Student: How does a small helical binder grip a site that mixes exposed hydrophobic side chains with many charges, most of them acidic? The target is a BspA family leucine-rich repeat surface protein from Brachyspira.

Target sequence: MKKYKPATKEELKELVFKDGIKLDCVDTSLITDMSYLFHESKRKDFEGIEDWDVSNVENMCRMFDDCKKFDQPLNSWNVSNVNYMSCMFLSAESFNQPLDKWNTKKVTNIEFMFKYAEKFDHYESLEHWNLDKLKDITLICDDENKLHTRLKVYMQAFYPKED

Starting minibinder, 63 residues: MKRRPPNTPADQEAEALIRELEGQIRRLIKAIMRDDDGDAEAAKRKAISLNRVIRRLQRYLAQ

A model of the two together, with the target as the first chain:
Amino acid sequence: MKKYKPATKEELKELVFKDGIKLDCVDTSLITDMSYLFHESKRKDFEGIEDWDVSNVENMCRMFDDCKKFDQPLNSWNVSNVNYMSCMFLSAESFNQPLDKWNTKKVTNIEFMFKYAEKFDHYESLEHWNLDKLKDITLICDDENKLHTRLKVYMQAFYPKED
Amino acid sequence: MKRRPPNTPADQEAEALIRELEGQIRRLIKAIMRDDDGDAEAAKRKAISLNRVIRRLQRYLAQ
Repeated sequence: MKKYKPATKEELKELVFKDGIKLDCVDTSLITDMSYLFHESKRKDFEGIEDWDVSNVENMCRMFDDCKKFDQPLNSWNVSNVNYMSCMFLSAESFNQPLDKWNTKKVTNIEFMFKYAEKFDHYESLEHWNLDKLKDITLICDDENKLHTRLKVYMQAFYPKED
Repeated sequence: MKRRPPNTPADQEAEALIRELEGQIRRLIKAIMRDDDGDAEAAKRKAISLNRVIRRLQRYLAQ
């Protein structure tokens, strides 16, 4: 049984910023907005987050921005209602987990998602993504040459090279 | 086989410029994420251009 069931983004953020709160004790099923959730957090232990119920979440913008130690498997997350993943792993320097199981059918924004995510090397995962609703892929990573063919095509279509 | 001596004054200038441009990109990202208005498109194009300069400098340093 989960000890905490926050009803709002603000309650959830207050909880995860408290010293000693274990993430596996938090029932996130009521939360629709997780934007900025761990931005500026000094937390170093993310154990248990992989089991969070994110099925009602619509916004993950900057969720792990600047979380330099974050490296938990997230492939089990149901992200099918998420629209915004902009900057989700911006400067998440340790993050290196596959994401190929994610159902991205509603995602419209992934700009800067892996910018400065220096260890991330699972770009083949993104070839499995449904990007039919994609609107923005600006600088998704540091080096476009790491992108596989599908994402390179999206990048070129959104931001063609200037002569 | 290395064709350039390491840590030259030119290398130090390139590294300093990379740091400056990365700082500019970080500020642009913050502005883009706060601004829901149309100016975000110009800021995105500038961030792309600065990133391309950084990539060129990094290739220079890797020679």

Tutor: It has to cover the nonpolar patches while giving nearby charges suitable partners. Nothing here is measured in a lab: the structures and the effect of every edit are computed predictions. The binder's first helix lies against target Leu90, Phe112 and Tyr116, and its second runs past target Asp136, Leu139 and Asp143. Each candidate edits the reference, the best binder so far.

Student: Will the target be bound less tightly after Met33Leu + Lys44Tyr?

Tutor: Yes, much less tightly, the prediction says. In the first helix, Met33 rests against target Ser86 and Cys87; in the second, Lys44 forms a salt bridge with target Asp136. Tyrosine cannot supply that charge, and leucine has less reach than methionine. No reliable bound arrangement emerges, so either edit could be responsible.

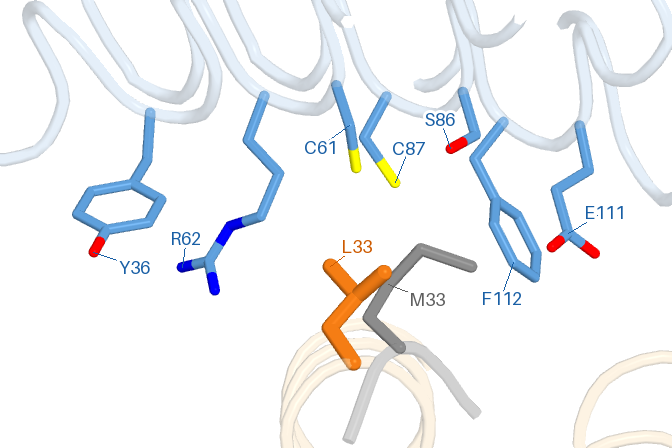
Met33Leu near target Ser86, Cys87 and Phe112, with the old side chain gray, the new one orange and target residues blue. In every panel, a dashed line is a polar contact in that particular model; only those that persist from model to model count as bonds in the text.

Student: What is the verdict on Arg3Tyr + Asn51His: tighter, looser or the same?

Tutor: Much tighter, as predicted, and this becomes the reference. In the second helix, His51 keeps asparagine's hydrogen bond to target Lys115 and its contact with Leu139, while trading a bond to the Asp142 backbone for one to Glu144. Its ring can both donate and accept hydrogen bonds, which may suit a spot between opposite charges. Binder Arg52 also gains contacts with target Pro160 and Glu162. Loop position 3 makes no lasting contact either way, though its contribution cannot be excluded.

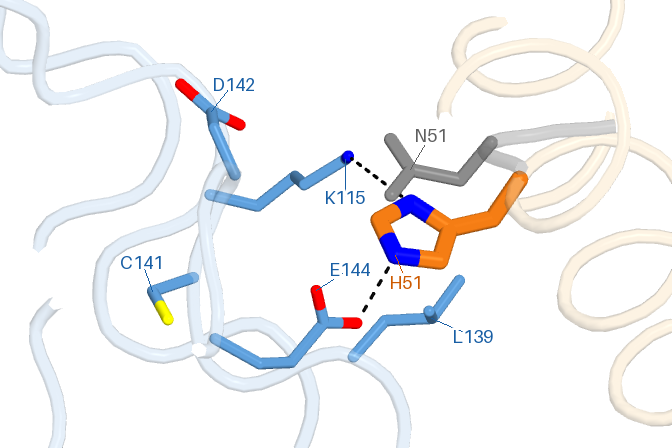
Asn51His among target Lys115, Leu139, Asp142 and Glu144.

Student: How would you describe the impact of Met33Pro + Ala47Asn?

Tutor: Strongly negative, most likely, with no dependable binding mode predicted. In the reference, Met33 lies against target Arg62, Cys87 and Phe112, while Ala47 grazes target Leu139. Proline could distort the first helix, and asparagine may crowd the second against the target.

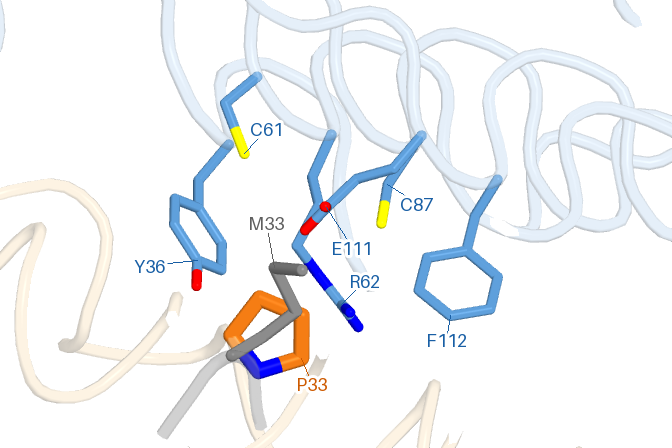
Met33Pro near target Arg62, Cys87 and Phe112.

Student: Does Glu22Tyr + Ile29Tyr weaken binding?

Tutor: Yes, greatly, by prediction. Both sit in the first helix, where Glu22 hydrogen-bonds to target Tyr116 and Ile29 nestles against target Leu90 and Phe112. The aromatic replacements may be too bulky, but the modelled complex is too uncertain to show a clash.

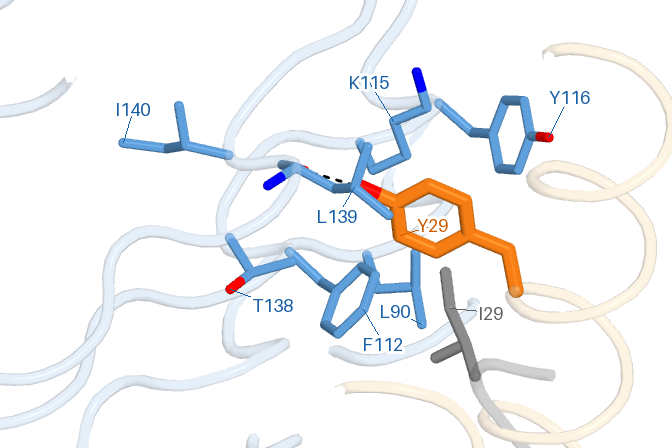
Ile29Tyr near target Leu90, Phe112 and Tyr116.

Student: Tighter, looser or the same with Glu22Met + Ile29Asp?

Tutor: Far looser is the prediction, again without a trustworthy placement. Methionine gives up the side-chain hydrogen bond to target Tyr116, and aspartate would put a charge against target Leu90 and Phe112, which is usually costly.

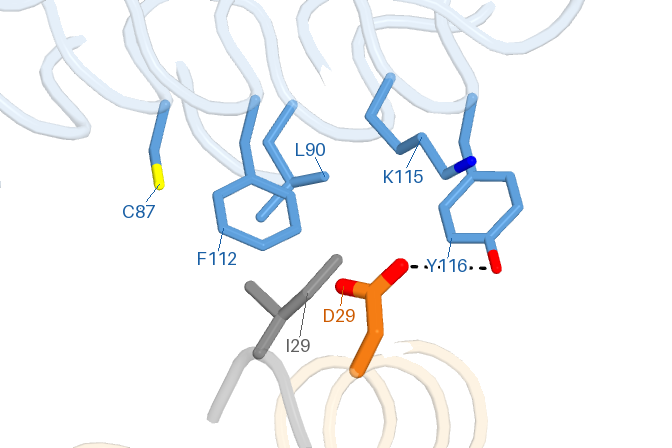
Ile29Asp near target Leu90 and Phe112.

Student: What impact does Arg52Lys + Arg55Phe have?

Tutor: A strongly negative one, the prediction suggests. In the second helix, Arg52 touches target Tyr159 and Glu162 and hydrogen-bonds to the Pro160 backbone; lysine merely brushes Glu162. Arg55 forms salt bridges with target Asp143 and Glu144; phenylalanine finds no stable partner. This acidic edge seems to suit arginine's long reach and spread-out charge, though the edits cannot be weighed separately.

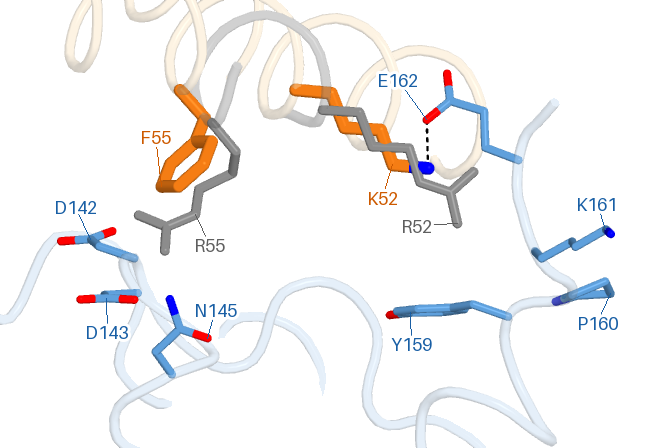
Arg52Lys + Arg55Phe near target Asp143, Tyr159, Pro160 and Glu162.

Student: Will the grip loosen after Ile29Val + Arg55Trp?

Tutor: Yes, it is expected to loosen sharply, and no convincing complex forms in the prediction. Valine offers less surface to target Leu90 and Phe112, while tryptophan cannot replace the salt bridges to Asp143 and Glu144. Even the modest trim at position 29 cannot be judged alone.

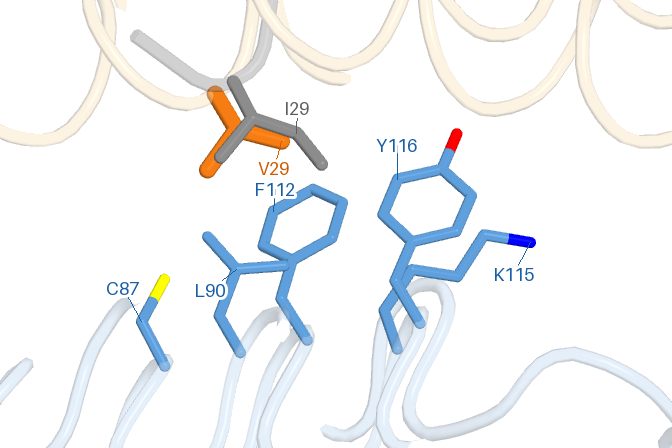
Ile29Val near target Leu90 and Phe112.

Student: Your verdict on His51Glu + Arg56Ser?

Tutor: Much looser, as modelled. Glu51 makes a salt bridge with target Lys115 but loses histidine's bond to Glu144, and its charge may be unwelcome among the target's acids. Serine drops Arg56's faint touch on target Glu162, and binder Arg52 loses its bond to the Pro160 backbone. A new salt bridge need not mean a net gain.

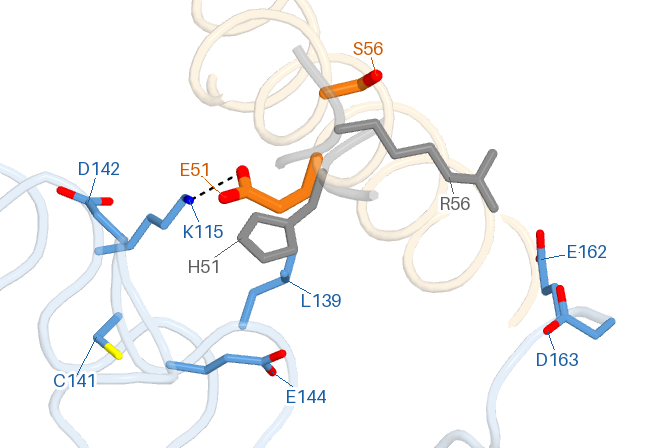
His51Glu + Arg56Ser near target Lys115, Glu144 and Glu162.

Student: How does Pro6Phe + His51Asn affect binding?

Tutor: Negatively, most likely. Loop position 6 stays clear of the target. Asn51 returns to the backbone of target Asp142 and lets go of Glu144, while binder Met33 loses target Phe112. Since Tyr3 is still present, this points toward histidine as the source of the earlier predicted gain, although Pro6Phe clouds the comparison.

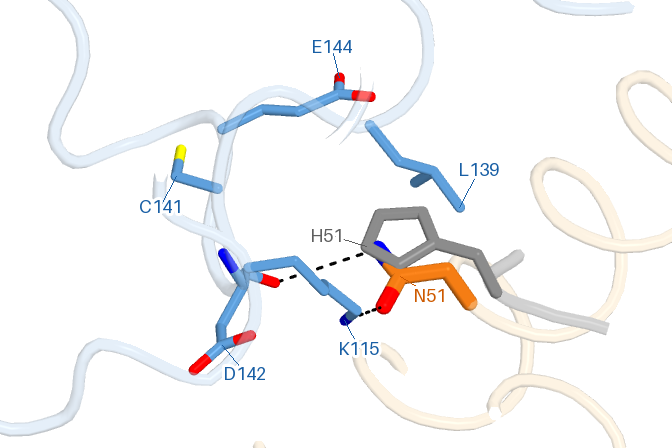
His51Asn near target Lys115, Asp142 and Glu144.

Student: Is the target held less tightly with Met33Leu + His51Asn?

Tutor: Yes, far less tightly in the prediction. Asn51 again misses target Glu144, and Leu33 keeps target Arg62 and Cys87 but falls short of Phe112. The drop exceeds the previous candidate's, hinting that methionine's long, flexible chain matters too.

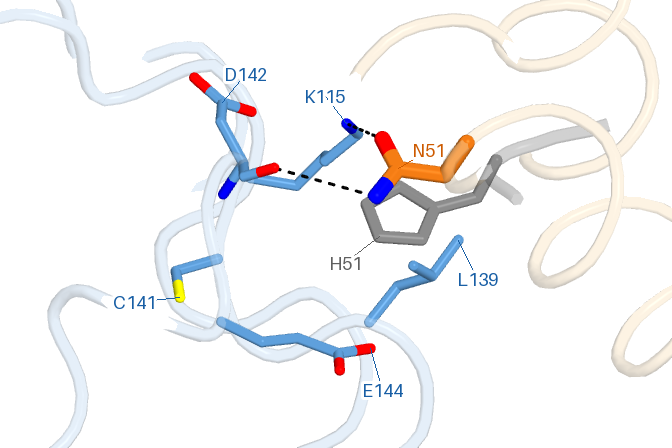
His51Asn beside target Lys115, Leu139 and Glu144.

Student: Tighter, looser or the same for Glu22Asp + Ile25Val?

Tutor: About the same, as computed, so the reference stays. Asp22 still hydrogen-bonds to target Tyr116, although the bond from the binder's backbone disappears. One helical turn along, Val25 only skims the tyrosine that Ile25 rested on. Shorter side chains seem tolerated here.

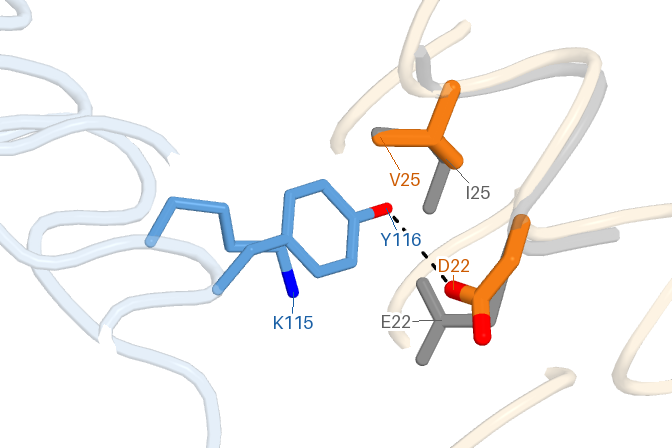
Glu22Asp + Ile25Val near target Lys115 and Tyr116.

Student: What is the impact of Leu17Gln + Glu22Asn?

Tutor: Positive, most likely, and both edits enter the reference. Position 17, in the first helix, has no sustained target contact before or after. Asn22 keeps a hydrogen bond and packing with target Tyr116, without the backbone bond. Removing a negative charge near an acidic target might help, as might a more polar binder surface, but the contacts do not explain the predicted gain.

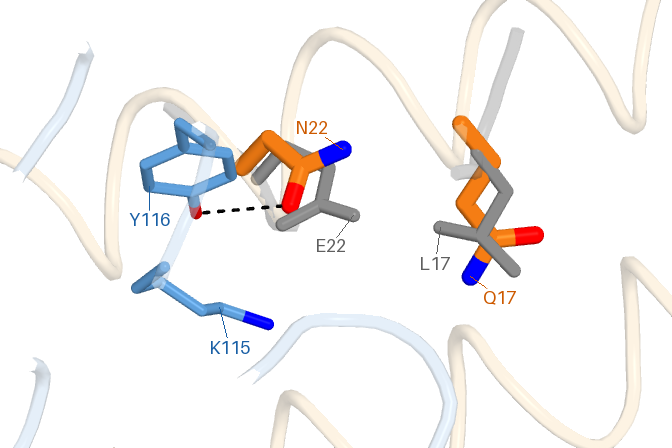
Leu17Gln + Glu22Asn, with target Lys115 and Tyr116.

Student: Will binding be weaker after Arg45Tyr + Ala47Pro?

Tutor: Yes, much weaker by prediction, with no credible docking. Arg45 and Ala47 only graze target Pro160 and Leu139, respectively. Proline may break the second helix, which carries many interface residues, though tyrosine could share the blame.

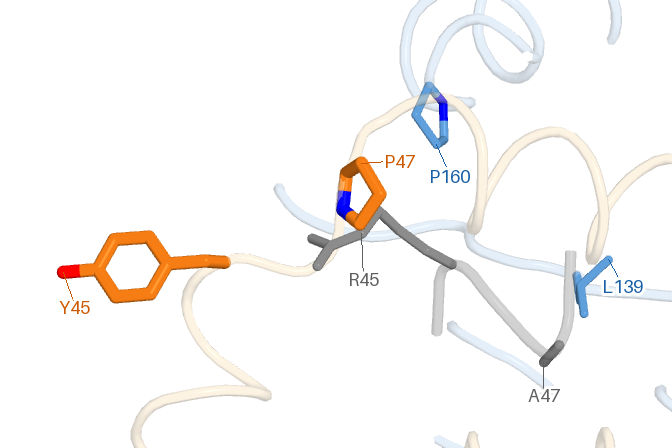
Arg45Tyr + Ala47Pro laid onto the earlier design's pose, near target Leu139 and Pro160.

Student: And the verdict on Glu15Leu + Gln58Glu?

Tutor: Much the same predicted binding, so neither is kept. These positions, one in each helix, engage the target neither before nor after, which probably explains the tolerance.

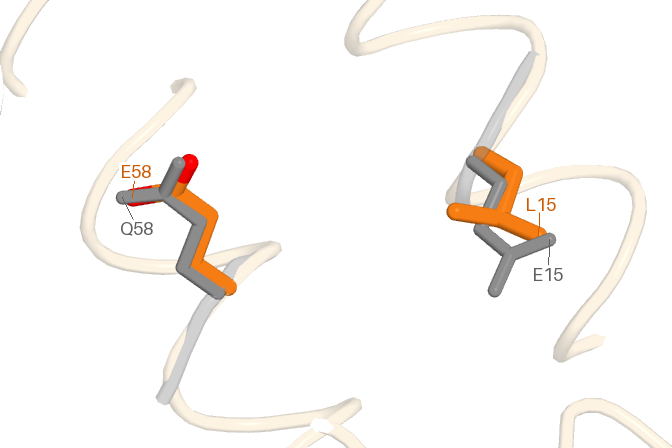
Glu15Leu + Gln58Glu, with no target residue close enough to draw.

Student: How would you describe the effect of Asp35Gly + Ile48Val?

Tutor: Negligible, most likely, and the reference stands. Loop position 35 is out of contact. In the second helix, Val48 gives up target Thr138 and Pro160 but keeps Leu139 and Tyr159, perhaps the part of the patch that matters most.

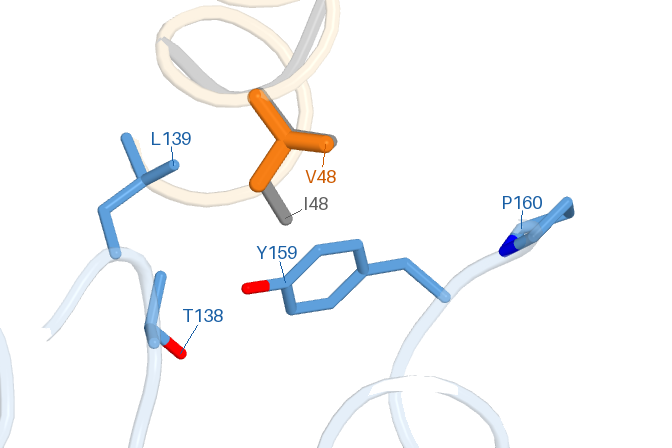
Ile48Val near target Thr138, Leu139, Tyr159 and Pro160.

Student: Will the target be bound less tightly after Ala40Thr + Val53Gln?

Tutor: No, about equally tightly, as predicted, and neither edit is kept. Both lie in the second helix without settled target contacts. Binder Arg56 gains a salt bridge with target Glu162 while Met33 loses target Ser86, with little net effect.

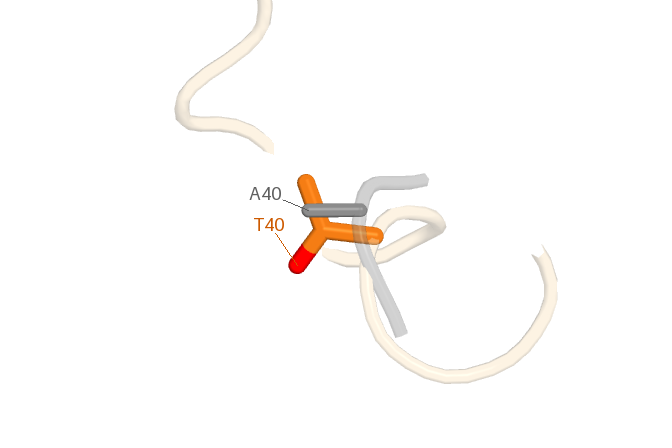
Ala40Thr, with no target residue close enough to draw.

Student: Which design comes out best overall?

Tutor: The one carrying Arg3Tyr + Leu17Gln + Glu22Asn + Asn51His. It is predicted to bind far better than the start, with a confidently modelled interface.

Final sequence: MKYRPPNTPADQEAEAQIRELNGQIRRLIKAIMRDDDGDAEAAKRKAISLHRVIRRLQRYLAQ

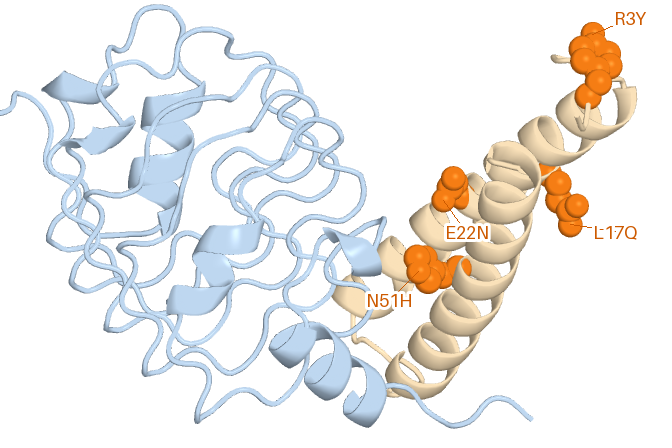
The final complex, with the target pale blue, the binder pale orange and side chains that differ from the start as orange spheres.

Student: So what does this target want from a binder?

Tutor: On the binder's first helix, the predictions favor hydrophobic Ile29, Ile32 and Met33 around target Phe112, a small polar residue such as Asn22 at target Tyr116, and Arg26 bonding to target Ser91. On the second, they favor His51 between target Lys115 and Glu144, and isoleucine or valine at 48 against target Leu139 and Tyr159. Positive side chains meet the target's acids: Lys44 at Glu111 and Asp136, Arg52 at Glu162, and Arg55 at Asp143 and Glu144.

Because the edits come in pairs, individual roles remain inferences. Still, the predictions argue against proline within the helices, charge or aromatic bulk at 29, shortening Met33, an acid at 51, and aromatic replacements for Lys44 or Arg55.